# Fitting a helical minibinder to a MoaD/ThiS family protein

The site on this bacterial MoaD/ThiS family protein asks one binder to handle several kinds of chemistry. Its strands expose a tryptophan among aliphatic side chains and backbone hydrogen-bonding groups. Around them lie a tyrosine, a glutamate and a pair of arginines, so a partner has to cover a greasy surface while accommodating both signs of charge.

Target sequence: MAILIPTYDLAQKIGAEIEIDAATVGELLAIGRERWGKPFEDTVRSAAIVVNGRAITRLKGKRTPLGPDDTVWLVNASAGG

Starting minibinder, 86 residues: SSLEELVKSIIQSNEEIKEHFKKLSPKEQRRVIRLFKELAEAFIREIEEEEEEEGEEAGGVSADELEKIEKAIANQMLAYLKAKNQ

Backbone model:
Amino acid sequence: MAILIPTYDLAQKIGAEIEIDAATVGELLAIGRERWGKPFEDTVRSAAIVVNGRAITRLKGKRTPLGPDDTVWLVNASAGG
Amino acid sequence: SSLEELVKSIIQSNEEIKEHFKKLSPKEQRRVIRLFKELAEAFIREIEEEEEEEGEEAGGVSADELEKIEKAIANQMLAYLKAKNQ
């Protein structure tokens, strides 16, 4: 189970840490979109995504593999956050 | 490590974060520090990788960059702690 750590407003709606059974970042995002809809999609659209301390733009993007207890951060892209 | 001390200093210097952090068990407190050390590492690594792409010699993280990282960590940490303690 990967662990999603959402940003600000989303965390208030879905929790501080959410376990999601997903093999890739793309699958995790699809599960989140199906479960939480527009609030989740809006957050993801404007967020950077960090897996185990690395931005997914430095990895395989949505194809980045996820293992047990991997952390997936949604981070405010403005860094001002 | 120096990043762990950075995370601890952020907690101690922000009264709202400190208030929420104190409500956690010792095990949860250690987890928060590990998580946000990981996030700090990610921010620093991204700066270093951007410098390498621009062809600049890496001089490490500047004071201005460190201040921005500290602010970003503090904001993310407060949001996390508020959600965790709800």

All structures and outcomes here are computed, and none comes from an assay. Each candidate is built on the best design so far, called the reference, and compared with it. Mutations are always in the binder, which meets the target through helices 3 and 4.

## Arg31Lys, Arg45Ile, Lys68Arg

In helix 3, Arg31 forms a salt bridge with target Glu17, while Arg45 lies against target Arg54 and hydrogen-bonds to the backbone of target Gly53. Lys68, in helix 4, grazes target Ala79.

The candidate comes out behind in the prediction. Lys31 keeps the salt bridge, Arg68 makes no lasting contact, and binder Asn75 leaves target Tyr8. Ile45 still meets target Arg54 but has no side-chain donor, so the missing hydrogen bond may outweigh relief from neighbouring positive charges.

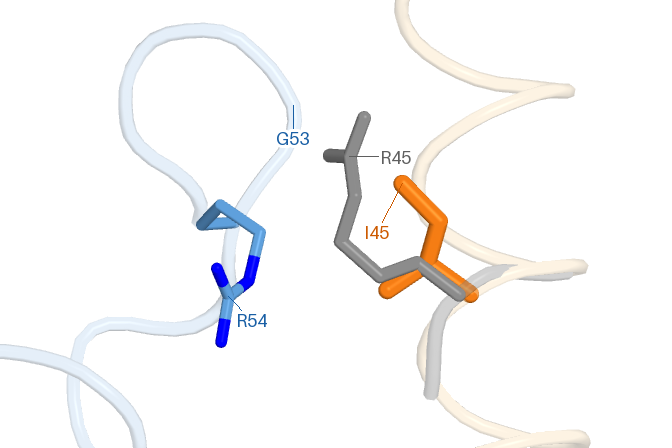
Arg45Ile beside target Gly53 and Arg54, with the old side chain gray, the new one orange and target residues blue. Only one of the repeated predictions is pictured each time, with dashes for its possible hydrogen bonds; the text goes by what most predictions agree on, which may be fewer bonds.

## Glu51Asp, Asn75His, Lys84Val

Glu51, in helix 3, has no steady partner. In helix 4, Asn75 rests on target Tyr8 and Lys84 brushes target Ala16 and Glu17.

The prediction puts this set behind the reference. Asp51 remains unengaged, His75 only skims target Tyr8, Ala79 and Gly80, and Val84 grazes target Ala16. These small changes do not single out a cause.

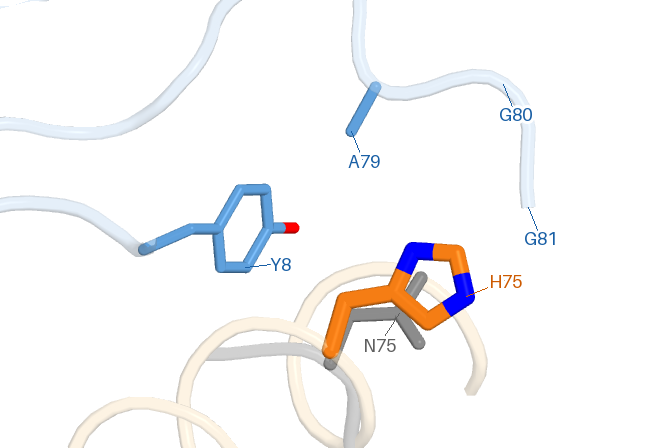
Asn75His with target Tyr8, Ala79, Gly80 and Gly81.

## Arg45Ile, Glu52Ser

Arg45 sits against the target's Gly53–Arg54 loop, whereas Glu52, further along helix 3, makes no regular contact.

This pair also comes out behind. Ser52 finds no partner, Ile45 keeps only the packing on target Arg54, and binder Asn75 again leaves target Tyr8. The recurrence suggests that isoleucine is a poor substitute, though it is never tested alone.

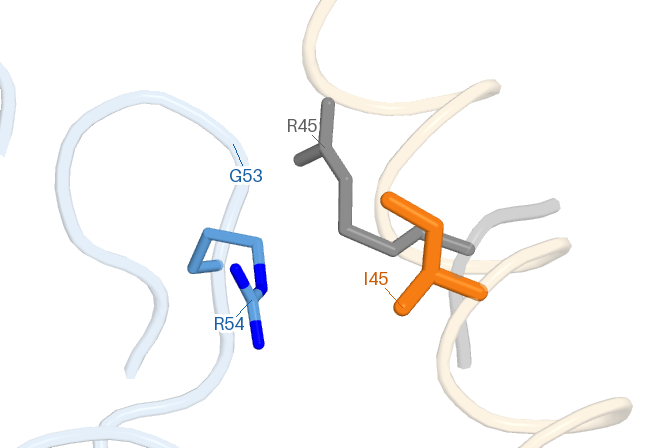
Arg45Ile next to target Gly53 and Arg54.

## Glu38Met, Glu49Ser, Glu50Tyr

All three are in helix 3. Glu38 hydrogen-bonds to target Thr71 and Trp73 and rests on target Asn52 and Gly53. Glu49 pairs with target Arg58, which Glu50 only brushes.

In the prediction, the candidate falls far behind. Met38 retains only the contact with target Asn52, and Ser49 and Tyr50 scarcely reach target Arg58. Binder Arg45 and Asn75 also lose interactions. Removing carboxylates that serve both hydrogen bonds and a salt bridge is a plausible cause.

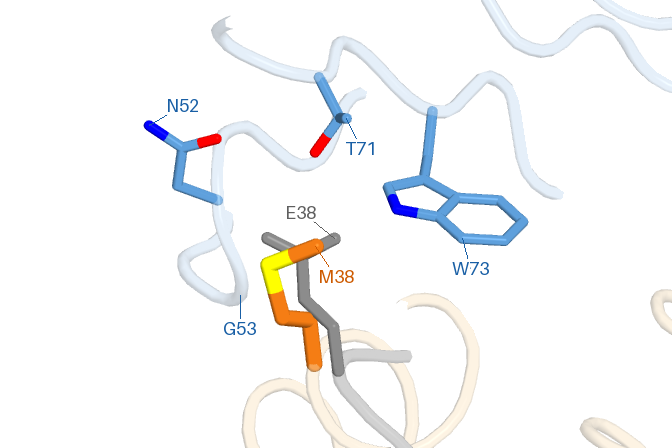
Glu38Met among target Asn52, Gly53, Thr71 and Trp73.

## Phe36Tyr, Glu38Gln, Ala72Trp

Phe36 lies on target Trp73, to which Glu38 hydrogen-bonds. Ala72, in helix 4, meets target Ala79.

The result is far behind the reference. Tyr36 holds its contact and Trp72 covers target Val75 and Ala79, but Gln38 makes neither of the glutamate's hydrogen bonds. Binder Gln76 loses target Trp73 and its bond to the target Leu74 backbone. The bulky indole may be displacing helix 4, and an amide may be an inadequate replacement for the carboxylate.

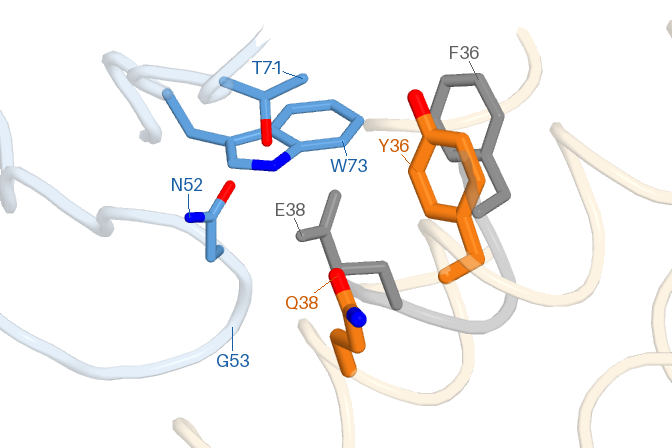
Glu38Gln and Phe36Tyr with target Asn52, Gly53, Thr71 and Trp73.

## Glu51Asp, Lys84Val

Glu51 has no steady target contact, and Lys84 lightly touches target Ala16 and Glu17.

The pair comes out far behind in the prediction. Asp51 is unengaged and Val84 grazes target Ala16, which does not explain so large a drop. The same pair fared less badly with Asn75His, suggesting that the histidine helps.

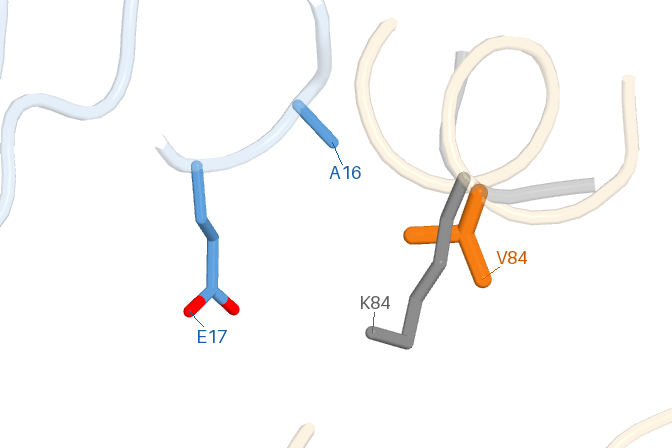
Lys84Val near target Ala16 and Glu17.

## Leu35Tyr, Lys68Met, Ala79Phe

Leu35, in helix 3, fits against target Ile5 and Trp73. In helix 4, Lys68 grazes target Ala79, and the binder's own Ala79 rests on target Tyr8.

This candidate trails by a wide margin. Tyr35 extends to target Glu17 and Thr71, Phe79 stays on target Tyr8, and Met68 has no partner. Binder Ala42 and Lys84 gain interactions, but Arg45, Asn75 and Gln76 lose some. The larger rings probably disturb how the helices sit.

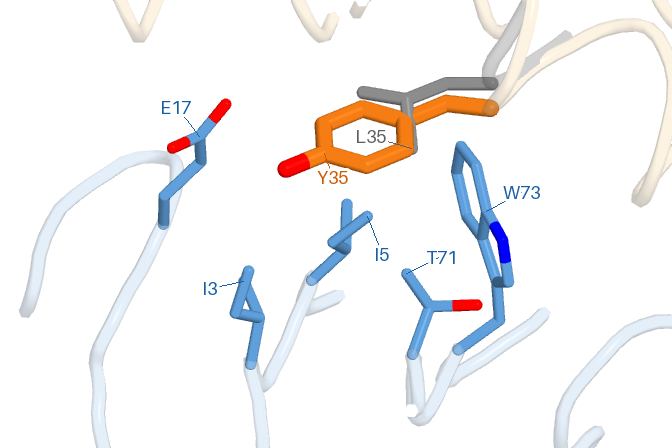
Leu35Tyr with target Ile3, Ile5, Glu17, Thr71 and Trp73.

## Phe36Leu, Glu38Ala, Ala83Val

Phe36 and Glu38 both engage target Trp73. Ala83, late in helix 4, nestles against target Ala11 and Ala16.

The design comes out far behind, and its placement on the target is too uncertain to read contacts. Losing an aromatic ring, removing a hydrogen-bond acceptor and adding a branched side chain in a close fit could each contribute.

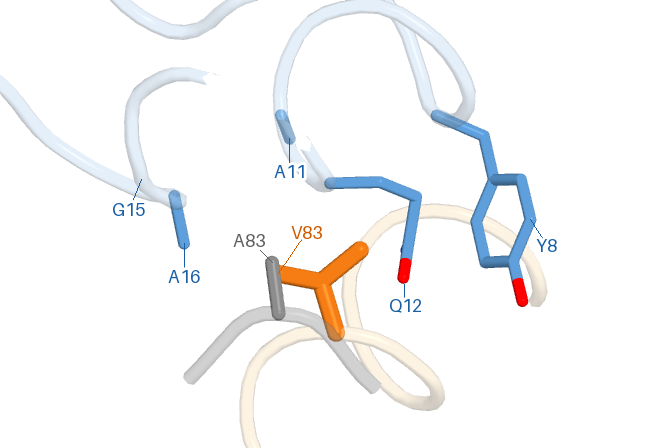
Ala83Val with target Tyr8, Ala11, Gln12, Gly15 and Ala16.

## Leu39Pro, Glu49Arg, Lys68Gln

Leu39 lies on target Trp73, Glu49 pairs with target Arg58, and Lys68 brushes target Ala79.

The prediction leaves this set far behind, with no reliable binding arrangement. Proline probably disrupts helix 3, and Arg49 would bring positive charge toward the target's arginines.

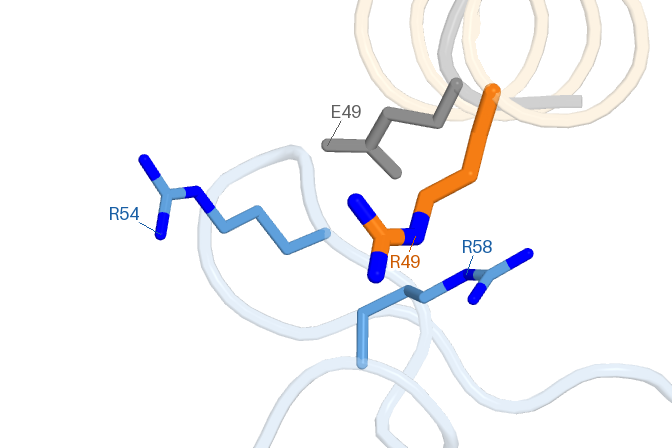
Glu49Arg with target Arg54 and Arg58.

## Glu53Arg, Ala79Glu

Glu53, in helix 3, forms a salt bridge with target Arg58. Binder Ala79 touches target Tyr8.

The candidate lands far behind the reference. Arg53 now faces a like charge. Glu79 still meets target Tyr8 and binder Lys84 gains a salt bridge to target Glu17, but binder Leu35, Asn75 and Gln76 all lose interactions. Repulsion and crowding under helix 4 are both likely.

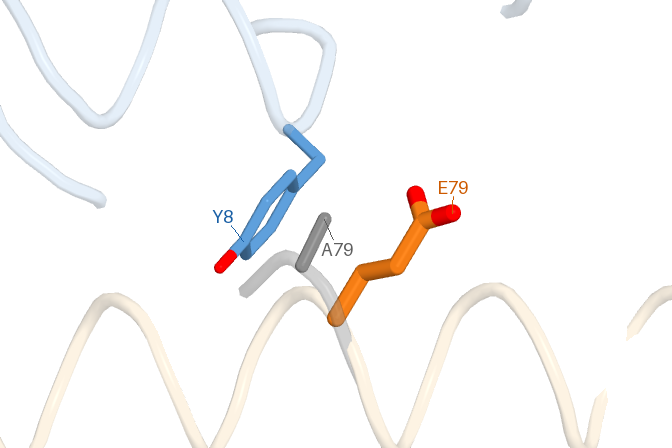
Ala79Glu against target Tyr8.

## Leu39Val, Asn75Ile

Leu39 covers part of target Trp73, and Asn75 leans on target Tyr8.

This pair finishes far behind in the prediction, without a trustworthy docked structure. Both new residues branch close to the backbone, which suits helices less well than leucine does, and valine may be too short to reach the tryptophan.

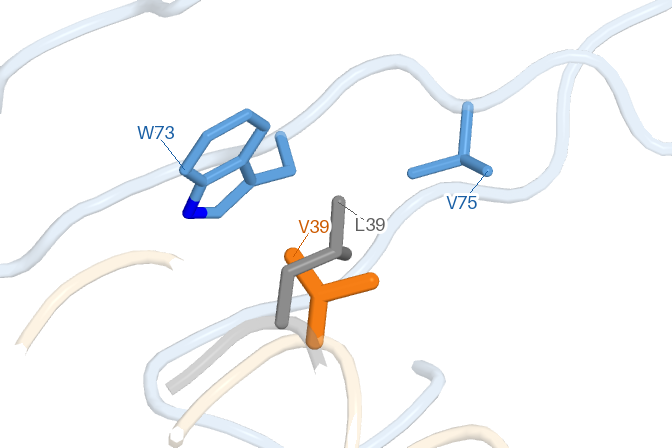
Leu39Val with target Trp73 and Val75.

## Lys8Glu, Glu28Ala, Asn75His

Binder Lys8, in helix 1, and Glu28, in helix 3, make no steady target contacts. Asn75 rests on target Tyr8.

The candidate comes out ahead in the prediction and becomes the reference, carrying all three mutations forward. His75 packs on target Tyr8, while Glu8 and Ala28 stay unengaged. Binder Arg31 settles against target Glu17, and binder Lys84 against target Ala16. Ring-to-ring packing may help, consistent with the earlier histidine comparison, but the other mutations could share the credit.

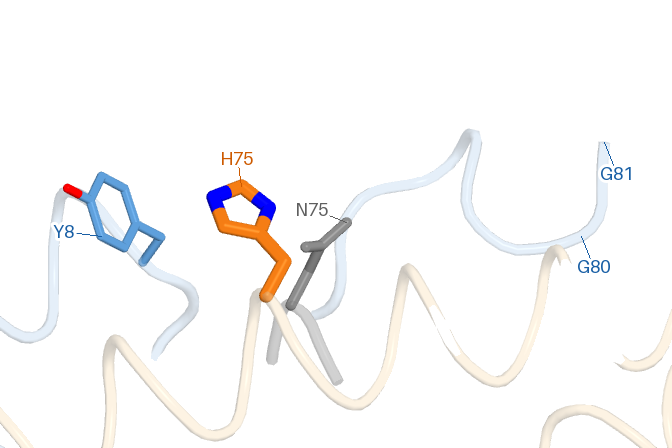
Asn75His with target Tyr8, Gly80 and Gly81.

## Arg45Met, Lys84Leu

Arg45 hydrogen-bonds to the target Gly53 backbone and lies along target Arg54. Lys84 now rests on target Ala16.

These mutations come out far behind the new reference. Met45 packs on target Arg54 and Arg58, and Leu84 keeps its contact, but binder Gln76 loses target Trp73 and Leu74, and binder Arg31 loosens. As with isoleucine, a nonpolar residue at 45 seems not to replace arginine.

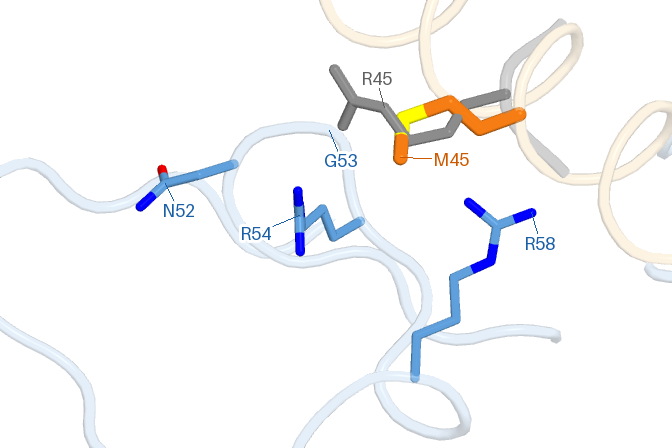
Arg45Met with target Asn52, Gly53, Arg54 and Arg58.

## Lys22Asp, Ala79Gly

Lys22, in helix 2, has no steady partner. Binder Ala79 presses on target Tyr8, and its backbone hydrogen-bonds to target Gln12.

The prediction places this candidate far ahead, and both mutations enter the reference. Gly79 keeps the backbone bond and Asp22 stays unengaged. Binder Leu78 now packs on target Tyr8, Lys82 hydrogen-bonds to that tyrosine, and Gln76 adds a bond to the target Pro6 backbone. Removing the methyl group probably lets helix 4 settle closer, although Asp22 is not tested separately.

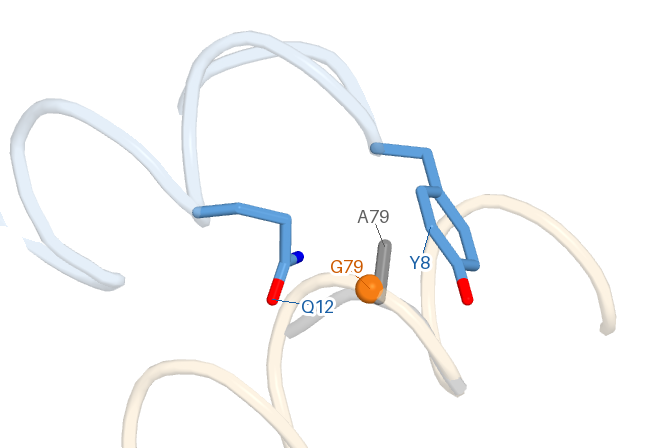
Ala79Gly beside target Tyr8 and Gln12.

## Glu38Pro, Lys82Arg

Glu38 hydrogen-bonds to target Thr71 and Trp73. Lys82 both lies on target Tyr8 and hydrogen-bonds to it.

The pair comes out behind. Arg82 preserves the lysine's interactions, and binder Ala42 and Lys84 gain contacts, but Pro38 merely skims target Asn52 and Gly53. Lost hydrogen bonds and a strained helix make proline the likelier cause.

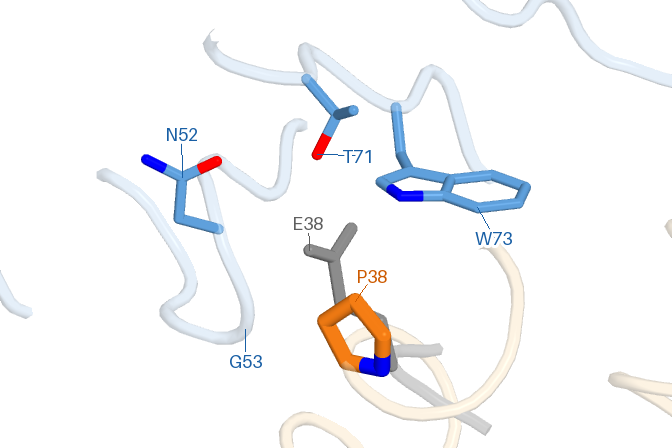
Glu38Pro with target Asn52, Gly53, Thr71 and Trp73.

## Glu52Ser, Gly60Lys, Lys84Val

Neither Glu52 nor the loop residue Gly60 has a steady partner, while Lys84 rests on target Ala16.

The prediction has this candidate about level, so the reference stays. Ser52 and Lys60 remain unengaged, and Val84 only grazes target Ala16. Valine is tolerated here, so its earlier poor showings may reflect Glu51Asp or the different background.

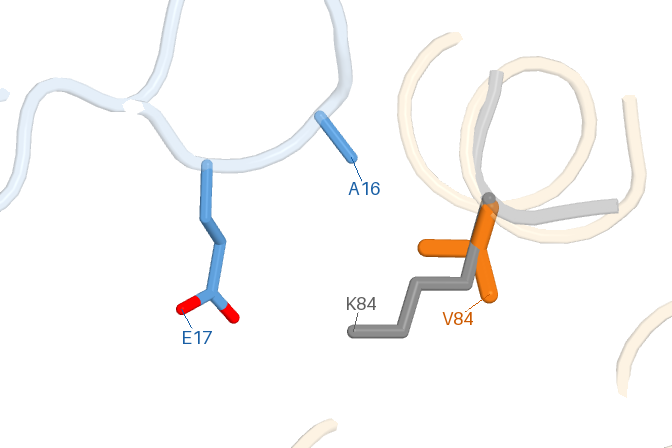
Lys84Val alongside target Ala16 and Glu17.

## Glu38Lys, Gln76Met

Glu38 bonds to target Thr71 and Trp73. Gln76, in helix 4, lies on target Trp73 and hydrogen-bonds to the backbone of target Pro6 and Leu74.

This design falls behind the reference. Lys38 just reaches target Gly53, Met76 packs on target Trp73 and Val75, and binder Ala72 leaves target Ala79. Both new side chains give up hydrogen bonds, which the added nonpolar contact apparently cannot offset.

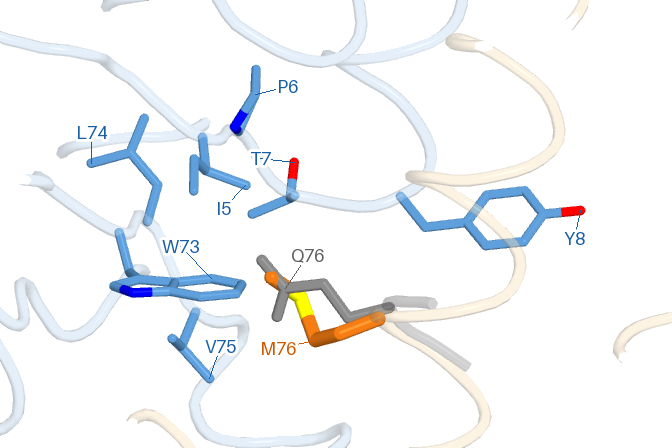
Gln76Met with target Pro6, Trp73, Leu74 and Val75.

## Ala42Gly, Glu53Asp, Lys68Ala

Ala42, in helix 3, sits on target Gly53, and binder Glu53 pairs with target Arg58. Lys68 brushes target Ala79 and Gly81.

The candidate comes out roughly even and is not adopted. Gly42 and Ala68 make only glancing contacts, while Asp53 keeps the salt bridge. Charge seems to matter more than length at binder position 53.

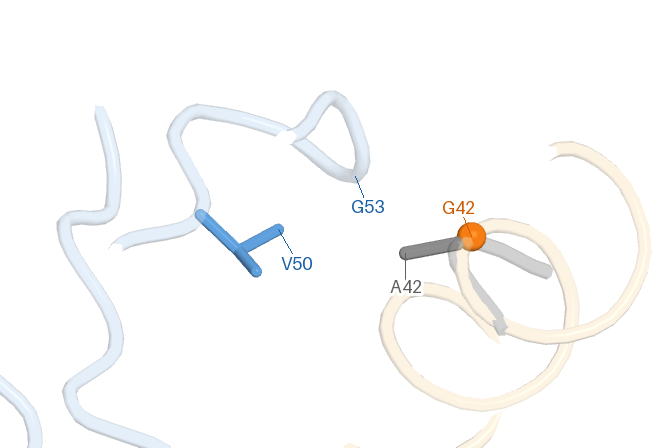
Ala42Gly near target Val50 and Gly53.

## Arg31Glu, Phe43Leu, Gly79Ser

Arg31 pairs with target Glu17, Phe43 in helix 3 covers target Val75, and the Gly79 backbone bonds to target Gln12.

In the prediction, this set ends up far behind. Glu31 loses its partner and Leu43 scarcely reaches target Val75. Ser79 touches target Tyr8 and bonds to its backbone, and binder Lys84 pairs with target Glu17, but binder Glu38 loses its hydrogen bonds. Charge reversal, thinner packing and renewed bulk at 79 may all contribute.

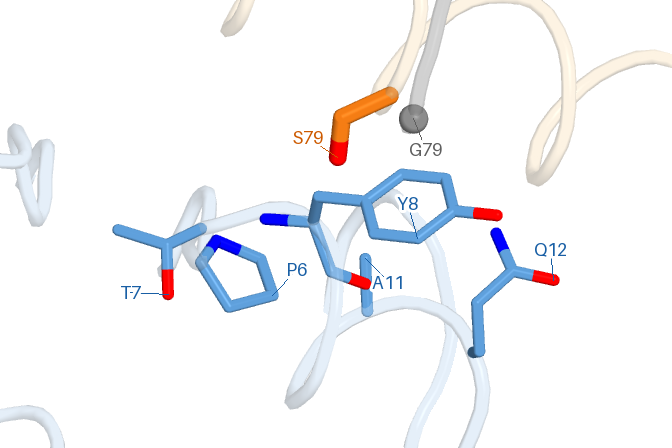
Gly79Ser with target Pro6, Thr7, Tyr8, Ala11 and Gln12.

## What this target wants from a binder

The best design carries Lys8Glu, Lys22Asp, Glu28Ala, Asn75His and Ala79Gly. It comes out far ahead of the start in the prediction, with a confidently modelled interface.

Its sequence: SSLEELVESIIQSNEEIKEHFDKLSPKAQRRVIRLFKELAEAFIREIEEEEEEEGEEAGGVSADELEKIEKAIAHQMLGYLKAKNQ

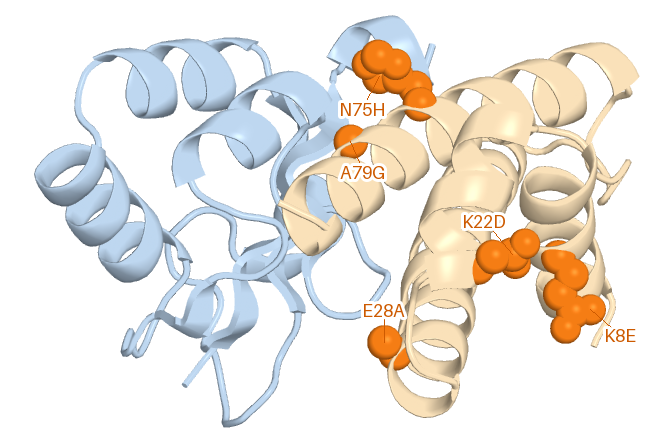
The whole final complex, with the target pale blue, the binder pale orange and side chains that differ from the start as orange spheres.

Because mutations come in groups, the preferences at individual positions are inferences. The predictions favor a nonpolar centre, with binder Leu35, Phe36 and Leu39 on target Trp73 and binder Phe43 on target Val75. Beside it they favor precise polar partners: binder Glu38 for target Thr71 and Trp73, and binder Gln76 for the backbone of target Pro6 and Leu74. Every candidate that replaces either comes out behind.

Along helix 4, the predictions favor glycine at 79, with binder His75, Leu78 and Lys82 gathered around target Tyr8. Binder Tyr80 and Ala83 cover the region around target Ala16. At the edges, binder Arg31 complements target Glu17, and acidic residues at 46, 49 and 53 complement target Arg58. Arginine is preferred at binder position 45 despite the nearby target Arg54, though its bond to target Gly53 is not evident in the best design.

The predictions disfavor reversed charges at these salt bridges, proline in helix 3, nonpolar replacements for its hydrogen-bonding residues, and extra bulk where the helices approach the target closely. Additional contacts appear useful only when the existing hydrogen bonds and packing survive.